# Mutating a minibinder against a Lactobacillus Nudix hydrolase

The surface covered by the binder on this Lactobacillus nucleoside diphosphate (Nudix) hydrolase combined loops bearing hydrophobic side chains with strands offering charged and backbone partners. The 63-residue minibinder met it mainly through its second and third helices and its C-terminus.

Target: MEILDLYDINRQKLPDQTMIRDQYQPKDTYRIACGVVIFNSQGQMLIQKRHQDKILFPGMWDISAAGSVISGESSQMAIERELKEELGLSVDFSNTRPKLTTHFPAGFCDFYTLELDVDLDELTLQKEEVTAVKWASLAEINQMIFAQEFIPYFSDFINLIAVMAKKHDLYYSED

Starting binder: NFLDLLDLSEDDGNLEDDVKEAVEDMKKELDEALANDDYSDEEKEEAKSMYWDIQTKLYPYFI

Predicted starting complex, target first:
């Protein structure tokens, strides 16, 4: 049973307000979710295949890892936990800010990037959540989105997060 | 309809159970439509779209 902290519209933690993740969320409250995209030195993204027993988008391909921020965690702590649980990767995010934060009606989602050449055979997959992993180019991912084989992110989001993985700002420069 | 219920903040039911039931029902309806030649191509595409849309709208709640 996962417990979530609740936040207001300005992302200020609401004192003494939590919820059980699987319950209906109180109006005018916001949860925090997180995700990470891992790129190798060839610019390919590590993608995961969702287990067939997932309620939503069973068997579909998704970004490297994602999950809810549970009570008492920062989103940095949550993405560290999700990477270790889903892929068996231990990575320190304690001094990292998300590259992008998006909003949905019930909350915020912090997206992190990681540049890492990892051997996929050395990963330890969480069998009940993740059935396969592979490296995929952005072109392959966008084709899979069109074919309804990947979680239907906007192609502009996929392309943006890839650029942001290599940049610290939003502006073209000499670099 | 079920998506309208997501806006009710005072519902004391289990969201995951309600979503599982709704999604499974829509998947069953889609599979029956796809297996049945009496459905038009347009009706099959509508069933696909409905099944896809409910999942897209609910996905952020289950990350």
């Amino acid at each position: 049973m996962e417990i979530l902290d609740l936040y207001d519209i300005n992302r200020q933690k609401l004192p003494d307000q939590t919820m059980i993740r699987d319950q209906y969320q109180p109006k005018d409250t916001y949860r925090i979710a997180c995700g990470v995209v891992i790129f190798n030195s060839q610019g390919q993204m590590l993608i995961q295949k969702r287990h067939q027993d997932k309620i939503l988008f069973p068997g579909m391909w998704d970004i490297s890892a994602a999950g809810s921020v549970i009570s008492g965690e920062s989103s940095q702590m949550a993405i560290e936990r999700e990477l270790k649980e889903e892929l068996g990767l231990s990575v320190d995010f304690s001094n990292t800010r998300p590259k992008l934060t998006t909003h949905f009606p019930a909350g915020f989602c912090d997206f992190y990037t990681l540049e890492l050449d990892v051997d996929l055979d050395e990963l330890t997959l969480q069998k009940e959540e993740v059935t396969a992993v592979k490296w995929a180019s952005l072109a392959e991912i966008n084709q899979m989105i069109f074919a309804q084989e990947f979680i239907p992110y906007f192609s502009d989001f996929i392309n943006l997060i890839a650029v942001m993985a290599k940049k610290h700002d939003l502006y073209y420069s000499e670099d | 309809n079920f998506l309208d219920l997501l806006d009710l903040s005072e519902d004391d039911g289990n969201l995951e159970d309600d979503v599982k039931e709704a999604v499974e029902d829509m998947k069953k309806e889609l599979d029956e439509a796809l297996a049945n030649d009496d459905y038009s191509d347009e009706e099959k595409e509508e069933a696909k779209s409905m099944y896809w849309d409910i999942q897209t709208k609910l996905y952020p709640y289950f990350i």

All structures and binding effects described here were computed, not measured. Each step introduced its mutations together into the best design so far.

## Step 1: E16->W, I63->Y

Binder E16 lay near the like-charged target D22, while the terminal I63 rested against target A33, A66 and G67 and hydrogen-bonded through its backbone to R21 and S68. The pair was predicted to weaken binding. The binder shifted, and Y63 exchanged those partners for target R31 and F104, suggesting that the ring was too bulky for the original niche.

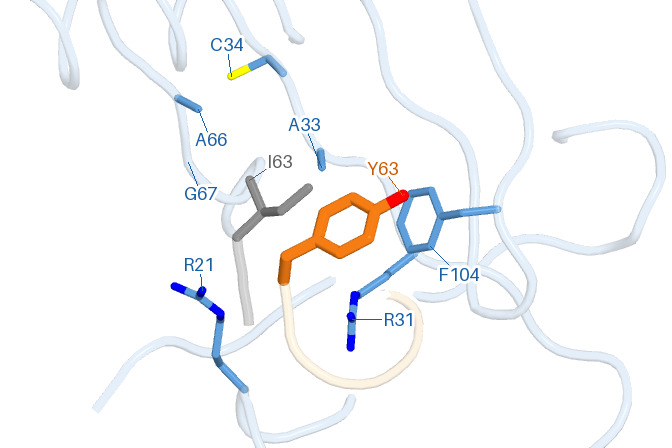
I63->Y near target A33, A66, G67 and F104, with the old side chain gray, the new one orange and target residues blue. Here and below, any dashes link polar atoms that lie close in one sampled model; the text counts only contacts that most of the models share.

## Step 2: L6->R, K20->L, F62->L

L6 had no steady partner, K20 touched target I55, and F62 met target L56 and, through its backbone, R21. Together, the mutations appeared to disfavor binding in the model. Both new leucines kept the nonpolar contacts, but the bond from position 62 to R21 disappeared, one possible cost.

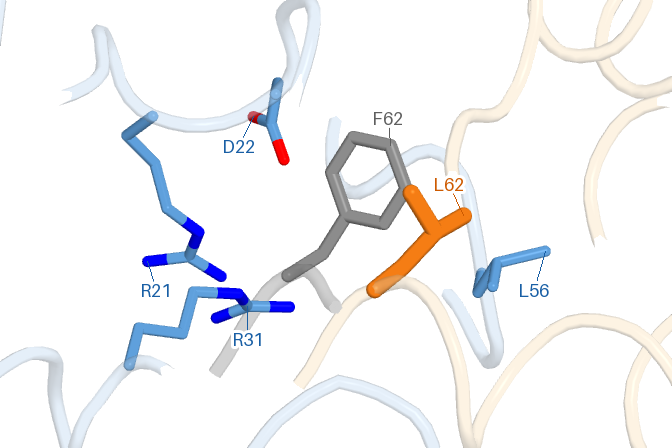
F62->L beside target R21 and L56.

## Step 3: E16->D, Y59->A

E16 touched target D22 and I55; Y59, in the third helix, lay against target F57 and I151 and hydrogen-bonded to D62. These changes sharply lowered predicted affinity. No reliable placement emerged, plausibly because alanine offers neither the ring nor the hydroxyl of tyrosine.

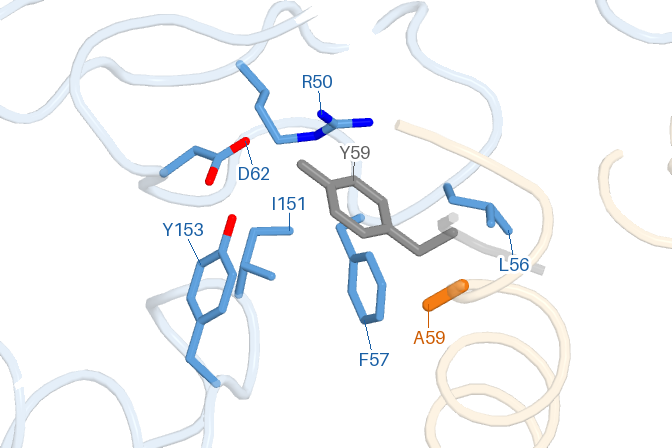
Y59->A among target F57, D62 and I151.

## Step 4: L15->W, K20->Q, W52->Q

L15 rested on target Q23 and Y24, K20 on I55, and W52 across F57, M60, Q148 and P152. The modelled complex appeared about as stable as the best design so far. W15 and Q20 kept their partners, while Q52 retained only P152. A new salt bridge from binder E16 to target R21 may have helped compensate.

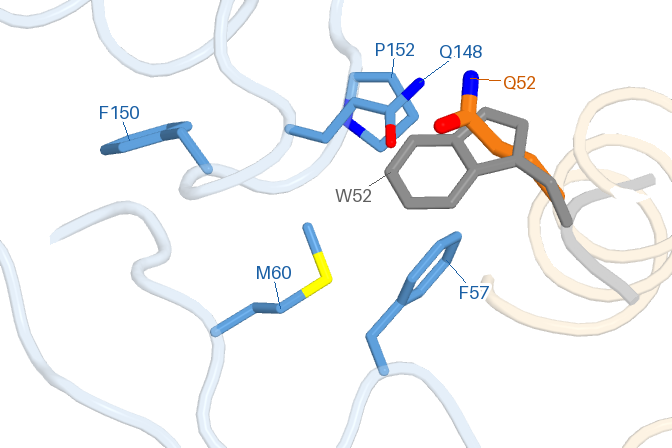
W52->Q near target F57, M60, Q148 and P152.

## Step 5: N14->Q, K20->E, P60->H

N14 grazed target D22 and Y24, K20 touched I55, and P60 sat against F104. The variant lost on predicted affinity. H60 additionally reached target C109, but binder S9, D11 and I63 shed contacts, so the extra reach may have disturbed the fit elsewhere.

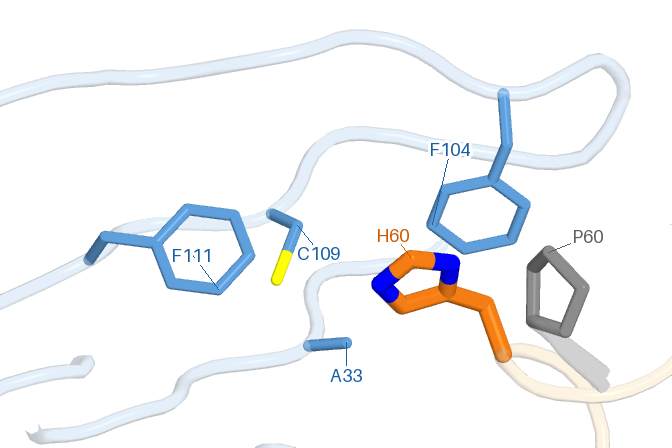
P60->H beside target F104 and C109.

## Step 6: K20->I, Q55->F

K20 touched target I55, while binder Q55 lay along target L56 and F57 and hydrogen-bonded to the F57 backbone. The predicted outcome was a large loss. The binder could not be placed with confidence. Phenylalanine cannot supply the amide's hydrogen bond, which may matter even among hydrophobic neighbors.

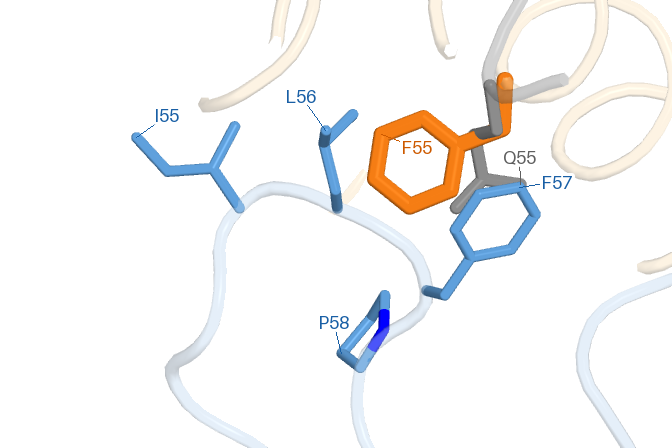
Q55->F beside target L56 and F57.

## Step 7: V19->E, Y51->W

V19 only brushed target I55 and L56, and Y51 brushed P58. The mutations were predicted to leave binding essentially unchanged. In a shifted arrangement, E19 formed a salt bridge with target R31 and W51 reached L56. Binder L15 lost its backbone bond to target D22, so gains and losses perhaps cancelled.

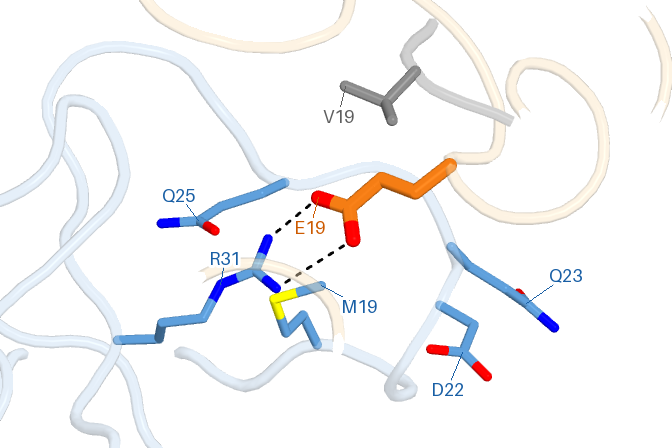
V19->E near target D22 and R31, with the old binder laid onto the new pose.

## Step 8: V19->N, Y61->K

V19 was marginal to the interface, whereas Y61 touched target A106 and bonded through its backbone to R31. Jointly, the changes appeared to disfavor modelled binding strongly. The binder moved, and K61 left A106 for target D22, Q23 and R31. The backbone bond survived, pointing to the missing ring or the displacement as possible causes.

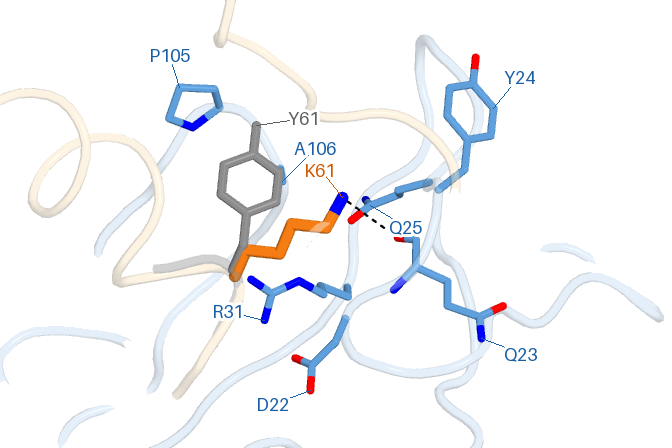
Y61->K among target D22, Q23, R31 and A106.

## Step 9: F2->M, E16->F, Y59->R

F2 skimmed target Y24, E16 touched D22 and I55, and Y59 engaged F57, I151 and D62. Predicted affinity fell steeply. R59 kept the nonpolar contacts and formed a salt bridge with D62, but also approached the positively charged target R50. That mixed environment may suit a neutral hydroxyl better than a charge.

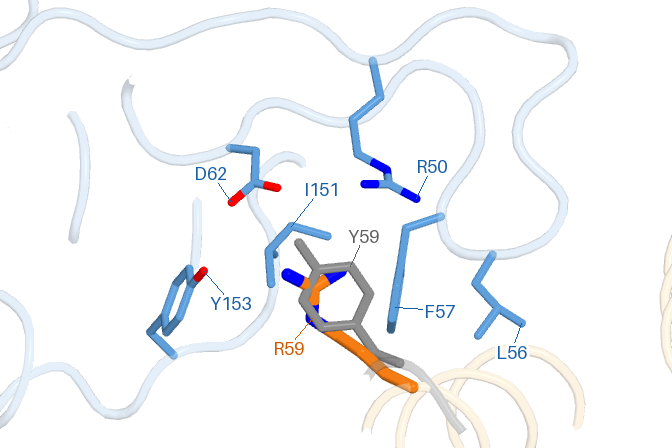
Y59->R among target R50, F57, D62 and I151.

## Step 10: L5->A, P60->D

L5 made only glancing contact with target Y24, and P60 rested on F104. The computed complex appeared roughly as stable as the best design so far. A5 had no steady partner, and D60 still met F104, suggesting that this contact did not require proline.

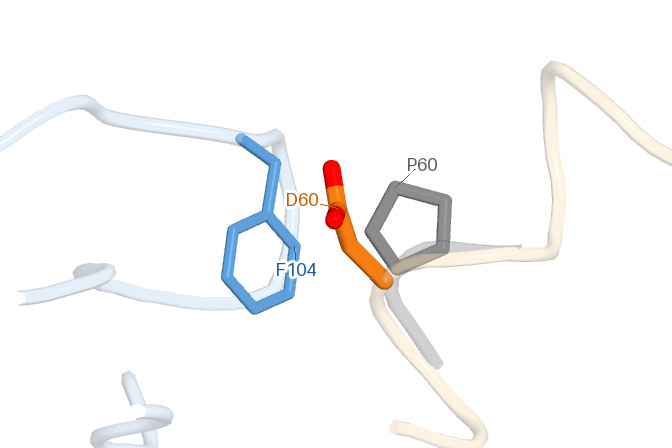
P60->D beside target F104.

## Step 11: Y51->F, Q55->G, Y61->N

Y51 grazed target P58, Q55 bonded to the F57 backbone, and Y61 met R31 and A106. The variant lost heavily on predicted affinity. No dependable complex was obtained. Removing both an amide and a ring from the third helix probably cost support, and glycine may also have loosened the helix.

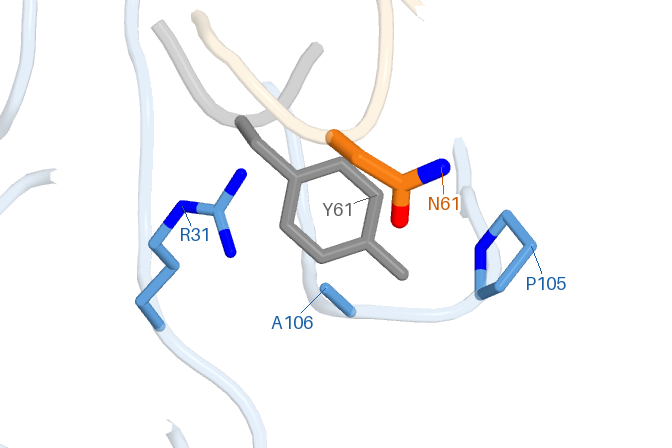
Y61->N near target R31, P105 and A106.

## Step 12: L8->K, K20->Q, W52->H

L8 brushed target Y24, K20 touched I55, and W52 spanned the patch from F57 to P152. The computed result was a loss. K8 reached Y24 as binder D11 left it, and H52 kept only target Q148. Since step 4 tolerated Q20 and a similarly reduced footprint at position 52, the contacts left this result unexplained.

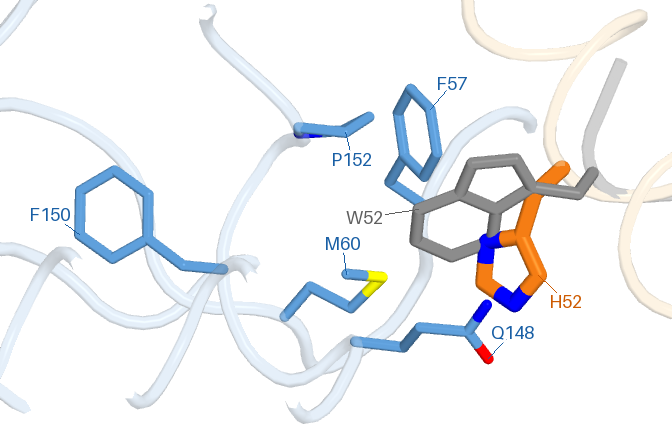
W52->H near target F57, M60, Q148 and P152.

## Step 13: D18->Y, V19->L, Y61->V

D18 hydrogen-bonded to target Y24, V19 skimmed I55 and L56, and Y61 met R31 and A106. The combination was predicted to weaken binding greatly. The binder found no convincing placement. Replacing Y61 again accompanied a large loss, although removing the D18 carboxylate could also have contributed.

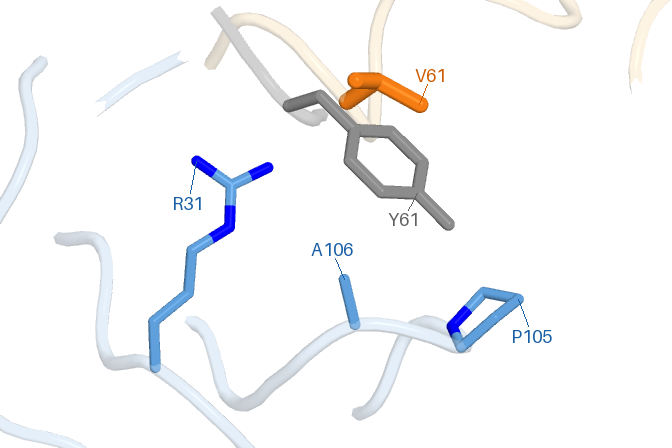
Y61->V near target R31, P105 and A106.

## Step 14: Y51->I, Y59->I, Y61->Q

These third-helix tyrosines respectively grazed target P58, engaged F57, I151 and D62, and met R31 and A106. As a group, the substitutions appeared highly unfavorable to predicted binding. The complex could not be modelled reliably. Isoleucine and glutamine presumably could not reproduce the broad, flat surfaces of the rings.

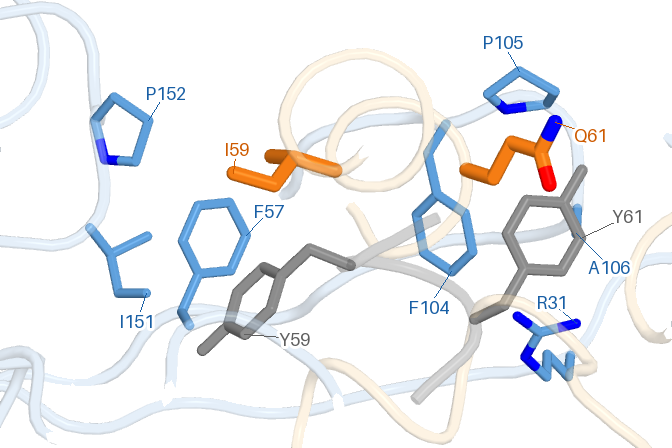
Y59->I and Y61->Q near target R31, F57, A106 and I151.

## Step 15: L5->F, D11->S, E16->P

L5 brushed target Y24, D11 rested against it, and E16 made a backbone hydrogen bond with D22. The mutations lowered predicted affinity. P16 had no steady contact, and binder L15 and D18 lost interactions with Y24. Proline, which lacks a backbone NH, may have distorted this end of the second helix.

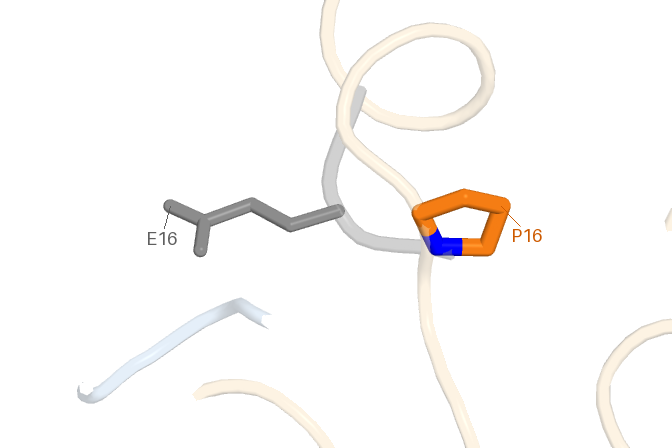
E16->P, with the old binder laid onto the new pose and no target residue close enough to draw.

## Step 16: L15->F, L58->M

L15 lay against target Q23 and Y24 and shared a backbone bond with D22; L58 touched target L56. The modelled complex appeared more stable than the best design so far, and both mutations were carried forward. F15 kept its partners, while M58 only grazed L56. Binder Y61 gained target F104 but lost its bond to R31, and F62 gained I55. An aromatic neighbor for Y24 or this repacking might explain the gain.

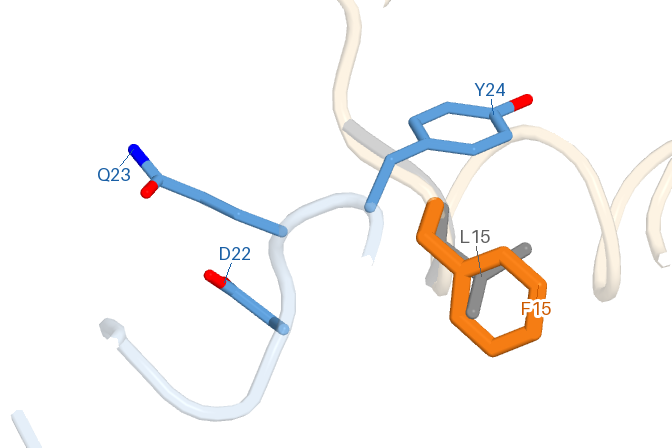
L15->F beside target D22, Q23 and Y24.

## Step 17: L8->G, W52->F

In the updated design, L8 had no steady partner and W52 still covered target F57, M60, Q148 and P152. The variant roughly tied on predicted affinity. G8 brushed target K27, and F52 retained all but P152, suggesting that a smaller ring sufficed.

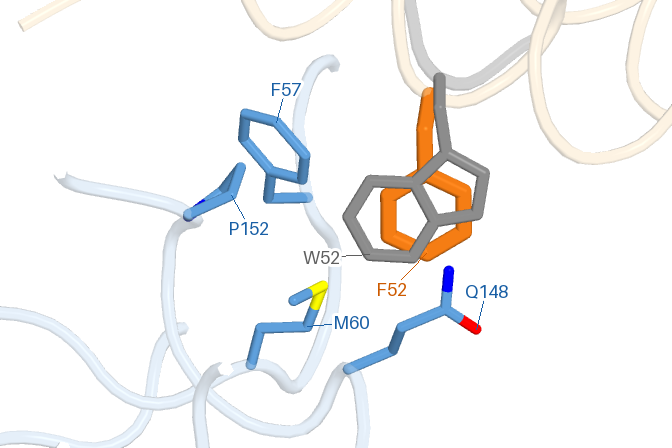
W52->F among target F57, M60, Q148 and P152.

## Step 18: D11->P, E16->K, I63->L

D11 now only skimmed target Y24. E16 formed a salt bridge with target R21 but remained near D22, and I63 touched A33 and A66. The predicted outcome was a gain, and all three mutations were kept. P11 settled against Y24, joined by binder F2 and L3. K16 gave up the salt bridge but removed the like-charge pairing with D22 and touched I55. L63 lay against target G67, preserving the backbone bonds to R21 and S68. Fuller coverage of Y24 and better charge matching were plausible contributors.

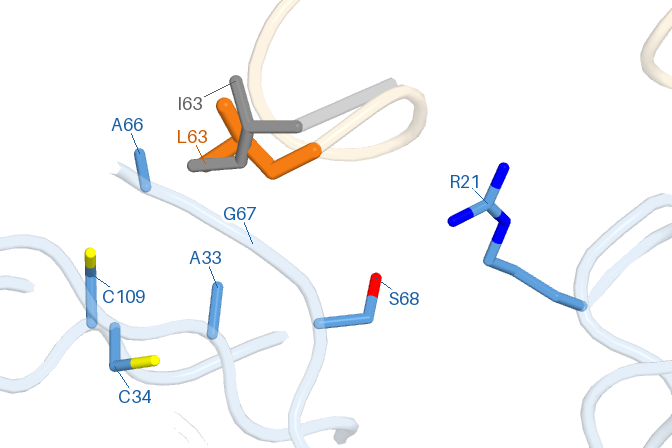
I63->L near target R21, A33, A66, G67 and S68.

## What the target asks of a binder

The best design overall carried D11->P, L15->F, E16->K, L58->M and I63->L. It was predicted to bind better than the start, with a confidently modelled interface.

Final binder: NFLDLLDLSEPDGNFKDDVKEAVEDMKKELDEALANDDYSDEEKEEAKSMYWDIQTKMYPYFL

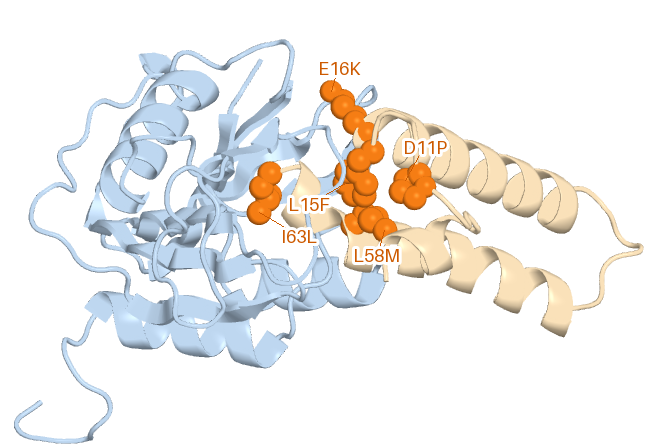
The whole final complex, with the target pale blue, the binder pale orange and side chains that differ from the start as orange spheres.

Because mutations always came in groups, individual preferences remain inferences. The predictions favor keeping the binder's third-helix Q55, Y59 and Y61: an amide for the target F57 backbone, a neutral ring and hydroxyl beside target F57, R50 and D62, and a ring against target F104 and A106. Every variant replacing any of them suffered a large predicted loss. Binder positions 52 and 60 were more tolerant, though histidine at either accompanied a loss.

At the C-terminus, the predictions favor F62 against target I55 and L56, followed by leucine or isoleucine with its backbone bonded to target R21 and S68. Around target Y24, they favor nonpolar cover from binder P11 and F15, with D18 as a hydrogen-bond partner, and they favor lysine at binder position 16 beside target D22. They argue against proline or bulky rings at 16, arginine at 59 and tyrosine at 63.